We began with an antibody Fv of 240 residues, modelled with both its heavy and light chains resting against PurS, a subunit of phosphoribosylformylglycinamidine synthase from Helicobacter.

The target sequence: MQVKAIVSLKDGVLDPQAKAIYHALHSCGFSMLKDIKLAREITLELDTDDEATALRIVDEMCKELLANLVIEDYRVQRP

The starting design: VH: QVQLQESGPGLVKPSETLSLTCTVSGGSILSDDYDLGWIRQPPGKGLEWIGSIDYEGFAYYNPSLKSRVTISVDTSKNQFSLKMNSMTAADTAVYYCARLDEEEIDGTGTGYLLAPVYWGQGTLVTVSS VL: QSALTQPPSVSGAPGQRVAISCTGSSANVGSRIIVHWYQQLPRTAPKLLIYGNSNRASGVPDRFSGSQSGTSASLVITGLQPEDEADYFCQSVKGGVGRLVFGTGTKVTVL

In silico complex, binder last:
């Protein structure tokens, strides 16, 4: 069963990678760009057919490792 | 110890350009630990961020003001400046310069807090015919 | 243009507790907000009180505290003093590139 976790910085946290990309795109002439926000999508293939189990395990993976909960939020997408 | 002081005209005519300067004392004007910013407050109202400039010299502007705002740095004078074109009565406000400190949250370099920690005393700019 | 909402005013008698909310709009499930809090006395520049939701700035009395739950943050003043009568603003960063946003402001009145 495939499950996705979307990880992004919390509201109020400056993203230096987003800032660098924004700067580079403006230097390339994309001056209509007002802002940029980045996220990472983590796609997990799990050996289970039980959706509730899969969602719980992925949530635990996020809390343990996949997200830095000091500065990041995550959401687990249903398959 | 770090001090910021705004200077510039207190009165600007409609359609003219506002030019303000902020002098920084007690510290270096450029560092990868902070940005420099301009914030304004119309009398009796809330605070509005105008824009900021980082240690690489790249400026970031409030999208609602971007077309008429320029922020620049003069490191030889330890100063940074605001120019705002096409002033109207709605631009009457107290203008603050500020140092926006960046603090790495957990040592990973993934994200930073950003807050104006040091503020100038503010200068009232009135737009009147 | 700002997405940070505060009550326009709160009041309390000396010695009492007041709380000020700062609410961001969030379209994303699980999104949490990090805010900073400022005190602005009449005719003065804002002064940082709390940063990163709950950290007191240097010299700020213990009666000021901050917390966060969901997309909302709170500033609490316990043991309210007459000198606490001021405007209070929250501030955060919007988007990925460091656009500052301020709360609508709250006037604290000491009765």
């Amino acid at each position: 069963m495939q499950v996705k976790a979307i990880v992004s910085l919390k509201d109020g946290v400056l993203d230096p990678q987003a800032k660098a990309i924004y700067h580079a795109l403006h230097s390339c002439g994309f001056s209509m760009l007002k802002d940029i926000k980045l996220a990472r999508e983590i796609t997990l293939e799990l050996d289970t057919d039980d959706e509730a189990t899969a969602l719980r395990i992925v949530d635990e993976m996020c809390k343990e490792l996949l997200a830095n909960l000091v500065i990041e939020d995550y959401r687990v997408q249903r398959p | 110890q770090v001090q910021l002081q705004e200077s510039g005209p207190g009165l600007v005519k409609p359609s003219e350009t506002l030019s303000l300067t902020c002098t920084v004392s007690g510290g270096s004007i450029l560092s990868d630990d902070y940005d420099l910013g301009w914030i304004r407050q119309p009398p009796g109202k809330g605070l509005e961020w105008i824009g900021s400039i980082d240690y690489e010299g790249f400026a970031y502007y409030n999208p609602s003001l971007k077309s008429r705002v320029t922020i620049s740095v003069d490191t030889s004078k330890n100063q940074f400046s605001l120019k705002m074109n096409s002033m109207t009565a709605a631009d009457t406000a107290v203008y603050y310069c500020a140092r926006l400190d960046e603090e790495e949250i957990d040592g990973t370099g993934t994200g930073y807090l950003l807050a104006p920690v040091y503020w100038g005393q503010g200068t009232l700019v009135t737009v009147s015919s | 243009q700002s997405a940070l909402t505060q009550p326009p005013s709160v009041s309390g008698a000396p010695g009492q507790r007041v709380a000020i909310s700062c609410t961001g709009s969030s379209a994303n499930v699980g999104s949490r907000i990090i805010v900073h809090w400022y005190q602005q006395l009449p005719r003065t520049a804002p002064k940082l009180l709390i940063y990163g939701n709950s950290n007191r700035a240097s010299g700020v009395p213990d009666r000021f505290s901050g917390s966060q739950s969901g997309t909302s943050a709170s500033l609490v003043i316990t043991g309210l003093q007459p000198e606490d009568e001021a405007d209070y603003f929250c501030q955060s960063v919007k988007g990925g590139v460091g656009r500052l946003v301020f709360g609508t402001g709250t006037k604290v009145t000491v009765l």

Every structure here was predicted, and every effect was computed from the predicted interface rather than measured. Numbering runs sequentially along each chain, without an antibody scheme. Binder residues are labelled heavy or light, and all others belong to the target.

At the start, heavy D35, heavy D54 and heavy E102 formed salt bridges with target K19, while heavy F58 and heavy Y60 lay along the same helix, around Y22. CDR-H3 reached L14, N68 and I71. CDR-L1 paired with the backbone of D11, and CDR-L3 ran past G12, D15 and target D35. Each trial changed the best design so far, which I'll call the template.

Trial 1 was light G95->S/V97->S, and as far as binding the target went, it was predicted to be beneficial. In CDR-L3, light G95 had only grazed the target, whereas serine there hydrogen-bonded to the backbones of D15 and I36. Light S97 kept the valine's contact with Y22 and added hydrogen bonds to target D35. Small hydroxyl side chains plausibly suited this patch of backbone and carboxylate, though neither substitution was tested alone. Both entered the template.

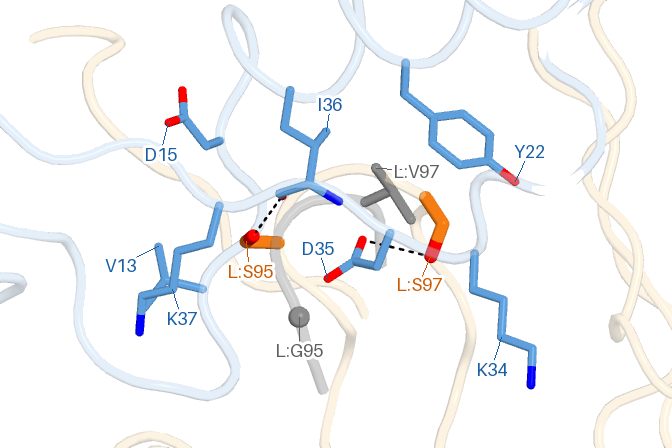
Light G95->S/V97->S near target D15, Y22, D35 and I36, with old side chains gray, new ones orange and target residues blue. Throughout, dashed lines are the polar contacts of just the one model drawn; only those that persist from model to model count as bonds in the text.

In trial 2, heavy G109->F/G111->Q was expected to weaken the complex. Both CDR-H3 glycines had brushed the target near P16, and neither larger side chain found a firm contact. Meanwhile heavy I105 lost its hold on V13 and I71. Perhaps the loop needed glycine's small size or flexibility at one of these positions. The glycines stayed.

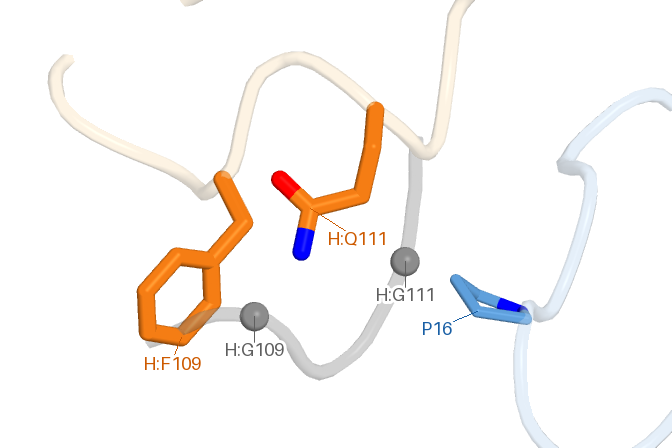
Heavy G109->F/G111->Q near target P16, with the old binder laid onto the new pose.

The light R32->S variant of trial 3 engaged the target more strongly than the template did, according to the prediction. This CDR-L1 arginine had formed a salt bridge with D73 while lying against K10. Serine traded the bridge for a hydrogen bond and preserved the backbone bonds to D11 and D73. My inference is that it satisfied the aspartate without holding a positive charge beside the lysine. It was carried forward.

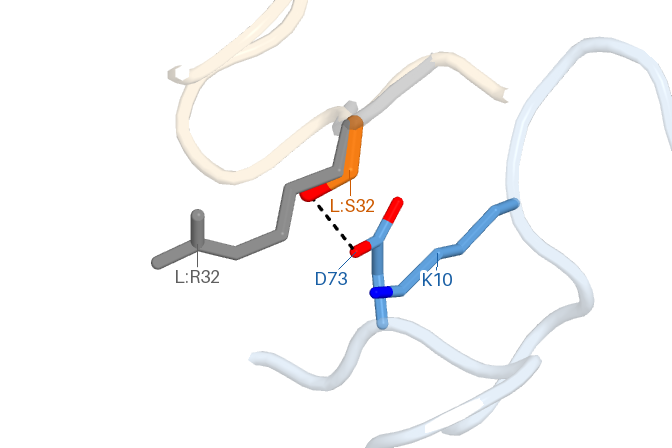
Light R32->S beside target K10 and D73.

For predicted binding, trial 4, light G98->R, was detrimental. The CDR-L3 glycine had skimmed L14. Arginine pressed against both L14 and K19, bringing like charges together, and light S95 lost its bonds to D15 and I36. The extra contact apparently could not pay for repulsion and a disturbed loop, and the template stood.

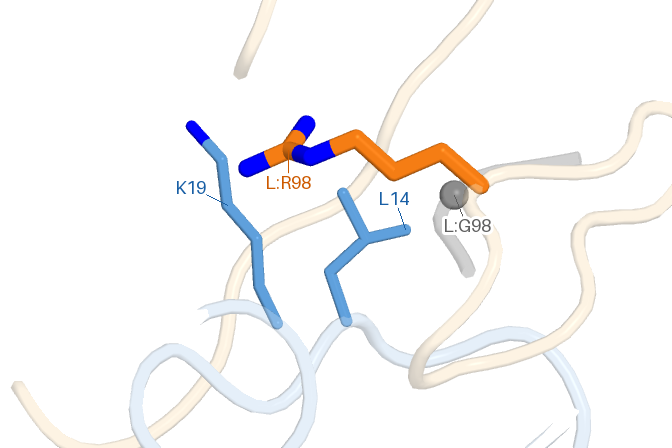
Light G98->R beside target L14 and K19.

Trial 5, heavy T110->N / light S31->H, was expected to leave the complex about unchanged. In CDR-H3, asparagine hovered near L9 and P16 as loosely as threonine had. In CDR-L1, histidine gained a hydrogen bond to K37 where serine had made only faint contacts. A bond to a flexible lysine often adds little, since water serves it nearly as well. Neither substitution was kept.

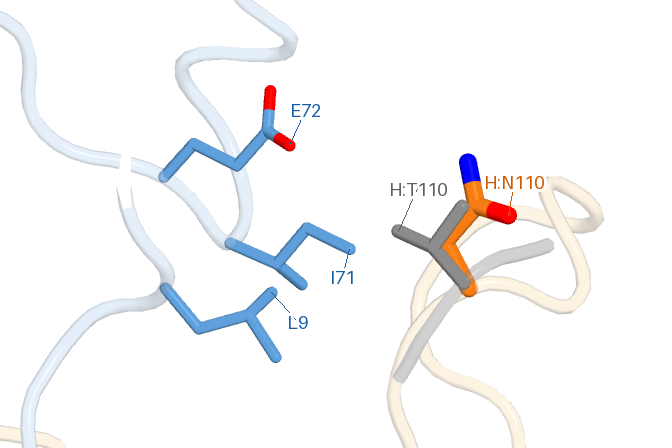
Heavy T110->N near target L9, I71 and E72.

In trial 6, the heavy I105->V / light I34->Y variant was modelled to engage the target about as strongly as the template. The shorter heavy V105 still met I71. Light Y34 retained the isoleucine's contacts with K10, D11 and V13 and added a hydrogen bond to the V70 backbone, while light S32 slipped off K10. The substitutions may have been individually neutral or may have cancelled, and the template did not change.

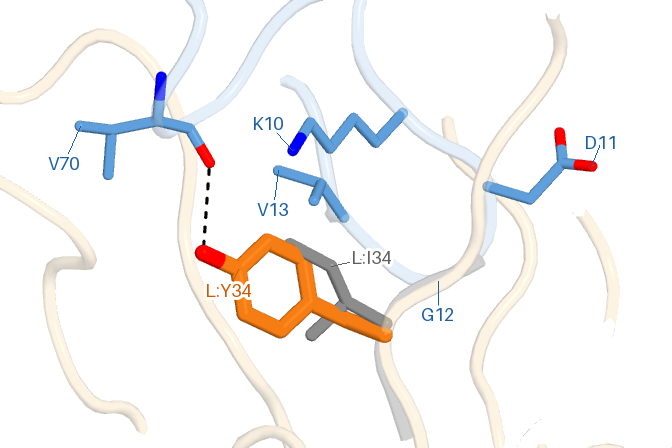
Light I34->Y among target K10, D11, V13 and V70.

Trial 7 brought heavy G107->K / light G96->S, computed to be detrimental to binding. Heavy position 107 made no lasting contact before or after. Light G96 had paired backbone to backbone with I36; serine bonded to I36 differently and added contacts with A18 and Y22, while light S97 stopped nestling against target D35. The contacts alone did not explain the loss, though either glycine might have supported its loop's shape. Both were retained.

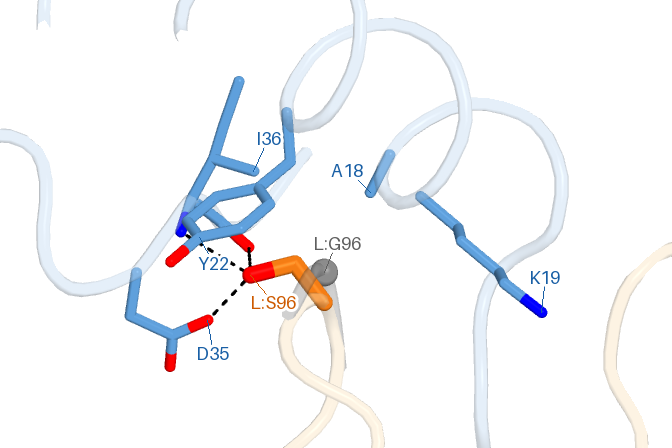
Light G96->S near target A18, Y22, D35 and I36.

Note that trial 8, heavy D54->Y / light S97->A, was expected to weaken the complex. Tyrosine in CDR-H2 gave up the salt bridge to K19. Alanine still touched Y22 and target D35 but had no hydroxyl to offer the carboxylate. Each substitution removed a polar interaction, so either could have been responsible, and the pair was dropped.

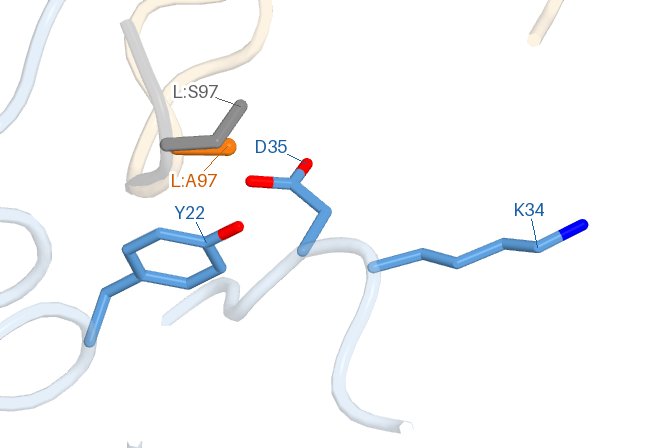
Light S97->A beside target Y22, K34 and D35.

The light V29->A/I34->Y variant of trial 9 was predicted to engage the target more strongly than the template. Light Y34 again reached the V70 backbone, a bond that isoleucine's side chain cannot make, and heavy Y60 settled against K19 and Y22. Light position 29 had no stable target contact with either residue. Since the same tyrosine had appeared in the neutral trial 6, either heavy I105->V had masked its benefit or the alanine helped indirectly, perhaps by adjusting CDR-L1. Both light-chain substitutions joined the template.

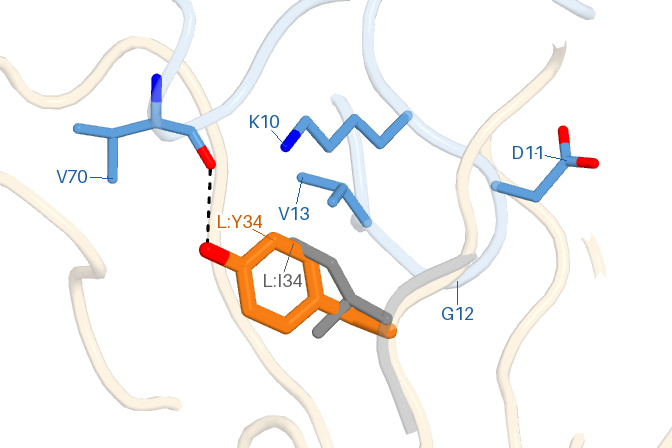
Light I34->Y with target K10, G12, V13 and V70.

As far as predicted binding went, trial 10, heavy T110->I / light S32->Q, was neutral. Heavy I110 leaned on I71, which threonine had only brushed. Light Q32 reproduced the serine's hydrogen bonds and lay more closely against D73. A little more touching surface seemed to be worth little here, and the template stayed.

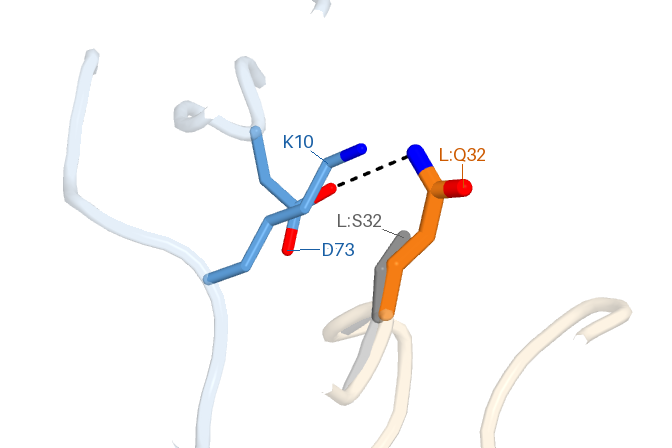
Light S32->Q beside target K10 and D73.

In trial 11, heavy Y60->D / light S97->L was expected to weaken the complex greatly. Heavy Y60 had covered K19, Y22 and H23 and hydrogen-bonded to H23, whereas aspartate scarcely reached Y22. Light L97 spread over more of the target, including A18 and I36, but forfeited the serine's hydrogen bonds to target D35. Stripping a ring from the helix and setting a greasy group against a carboxylate could both have been costly. The pair was discarded.

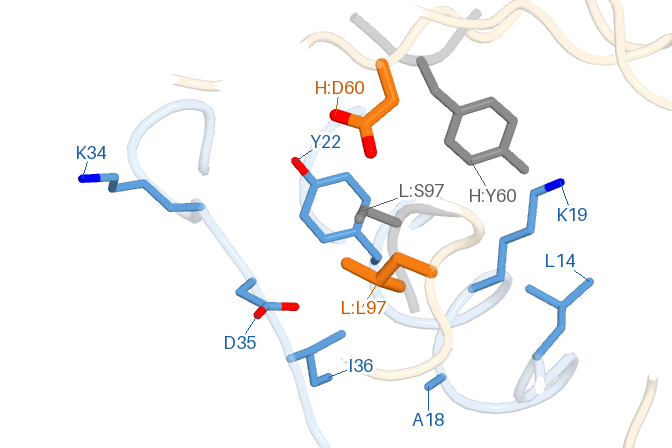
Heavy Y60->D / light S97->L near target A18, K19, Y22 and D35.

In the model, the heavy D54->P variant of trial 12 engaged the target far less strongly than the template did. The salt bridge to K19 vanished, heavy F58 left H23, and heavy Y60 came away from K19 and Y22. Proline restricts the backbone, so it probably distorted CDR-H2 as well as removing a charge. The aspartate remained.

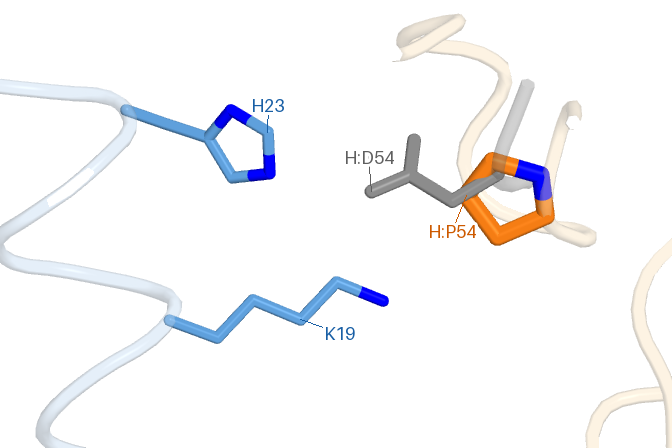
Heavy D54->P near target K19 and H23.

Trial 13, light S92->A/G98->R, was severely detrimental to predicted binding. Alanine lost the serine's faint touch on G12. Arginine again filled the glycine's place beside L14 and brought its charge close to K19. Light S95 and light G96 both lost bonds to I36, and heavy D106 lost its bond to N68. The resemblance to trial 4 implicated the arginine, although the alanine may have deepened the loss. Neither was adopted.

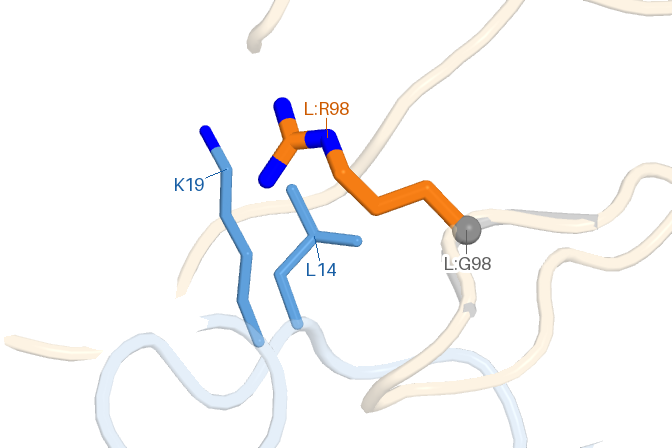
Light G98->R with target L14 and K19.

With trial 14, heavy D106->G / light S97->V, the expectation was a weaker complex. Heavy G106 still bonded to N68, now through its backbone. Restoring light V97 preserved the Y22 contact but removed the bonds to target D35, and light S95 and light G96 lost hydrogen bonds too. This suggested that light S97 helped organize its neighbours, though the heavy-chain substitution could have contributed. The template was kept.

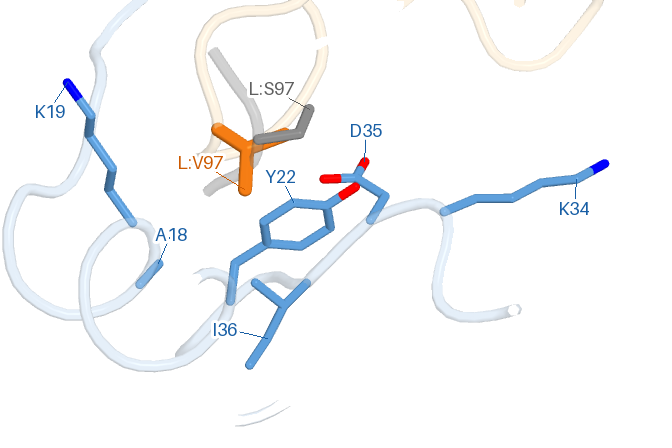
Light S97->V near target Y22, D35 and I36.

The light A57->P variant of trial 15 was computed to engage the target about as strongly as the template. Neither alanine nor proline made a persistent contact from this CDR-L2 position, which presumably explained the indifference. It was not carried forward.

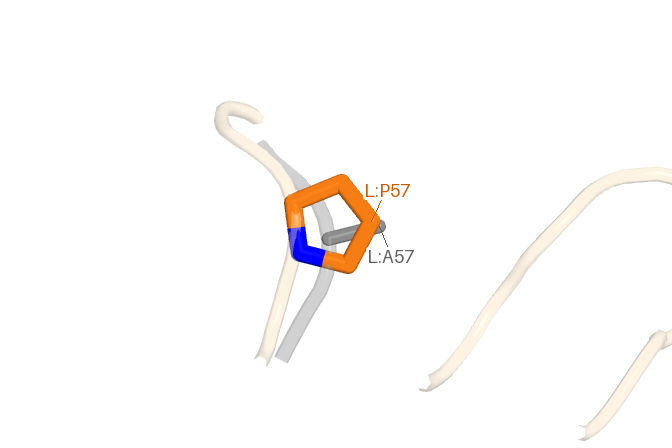
Light A57->P, with no target residue close enough to be drawn.

Where binding was concerned, trial 16, heavy E102->L/T110->R, was predicted to be beneficial. By then heavy E102 only grazed K19, so leucine, lightly touching L14, sacrificed little contact. Heavy R110 turned a loose position into a salt bridge with E72, despite the like charge of R40 nearby. Asparagine and isoleucine had offered no such pairing, which made the bridge a plausible cause, but the leucine's share was never separated. Both were kept.

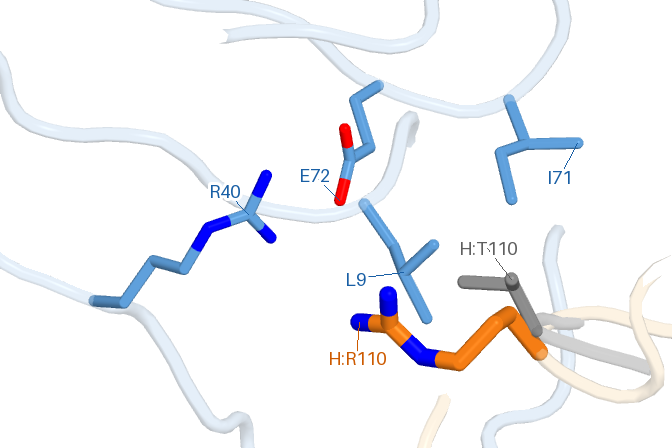
Heavy T110->R among target L9, R40, I71 and E72.

That gave the best design overall, carrying heavy E102->L/T110->R and light V29->A/R32->S/I34->Y/G95->S/V97->S. Its interface was confidently modelled, and its predicted binding was far better than that of the start.

The final design: VH: QVQLQESGPGLVKPSETLSLTCTVSGGSILSDDYDLGWIRQPPGKGLEWIGSIDYEGFAYYNPSLKSRVTISVDTSKNQFSLKMNSMTAADTAVYYCARLDLEEIDGTGRGYLLAPVYWGQGTLVTVSS VL: QSALTQPPSVSGAPGQRVAISCTGSSANAGSSIYVHWYQQLPRTAPKLLIYGNSNRASGVPDRFSGSQSGTSASLVITGLQPEDEADYFCQSVKSGSGRLVFGTGTKVTVL

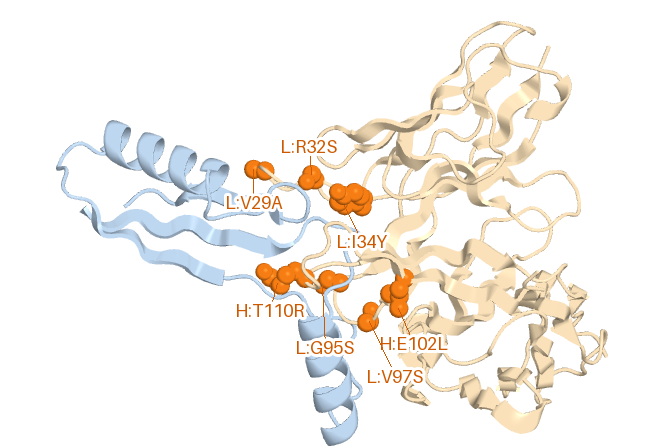
The whole final complex, with the target pale blue, the binder pale orange and side chains that differ from the start as orange spheres.

So what did this target want? Along its helix, the predictions favored acids at heavy 35 and 54 facing K19, with aromatic rings at heavy 58 and 60 around Y22. In CDR-L3 they favored small residues: serines at light 95 and 97 and glycines at light 96 and 98, supporting hydrogen bonds to target D15, D35 and I36. In CDR-L1 they favored backbone pairing with D11, an uncharged polar residue at light 32 for D73, and tyrosine at light 34 reaching V70, accompanied by alanine at light 29. In CDR-H3, the preferred design held a hydrophobic residue at heavy 105 against I71 and arginine at heavy 110 beside E72, together with leucine at heavy 102.

The predictions went against arginine at light 98 beside K19 and proline at heavy 54. They also went against combinations that removed the heavy 60 ring or the light 97 hydroxyl, or that enlarged the CDR-H3 glycines. Added bulk generally failed to pay when it displaced existing hydrogen bonds.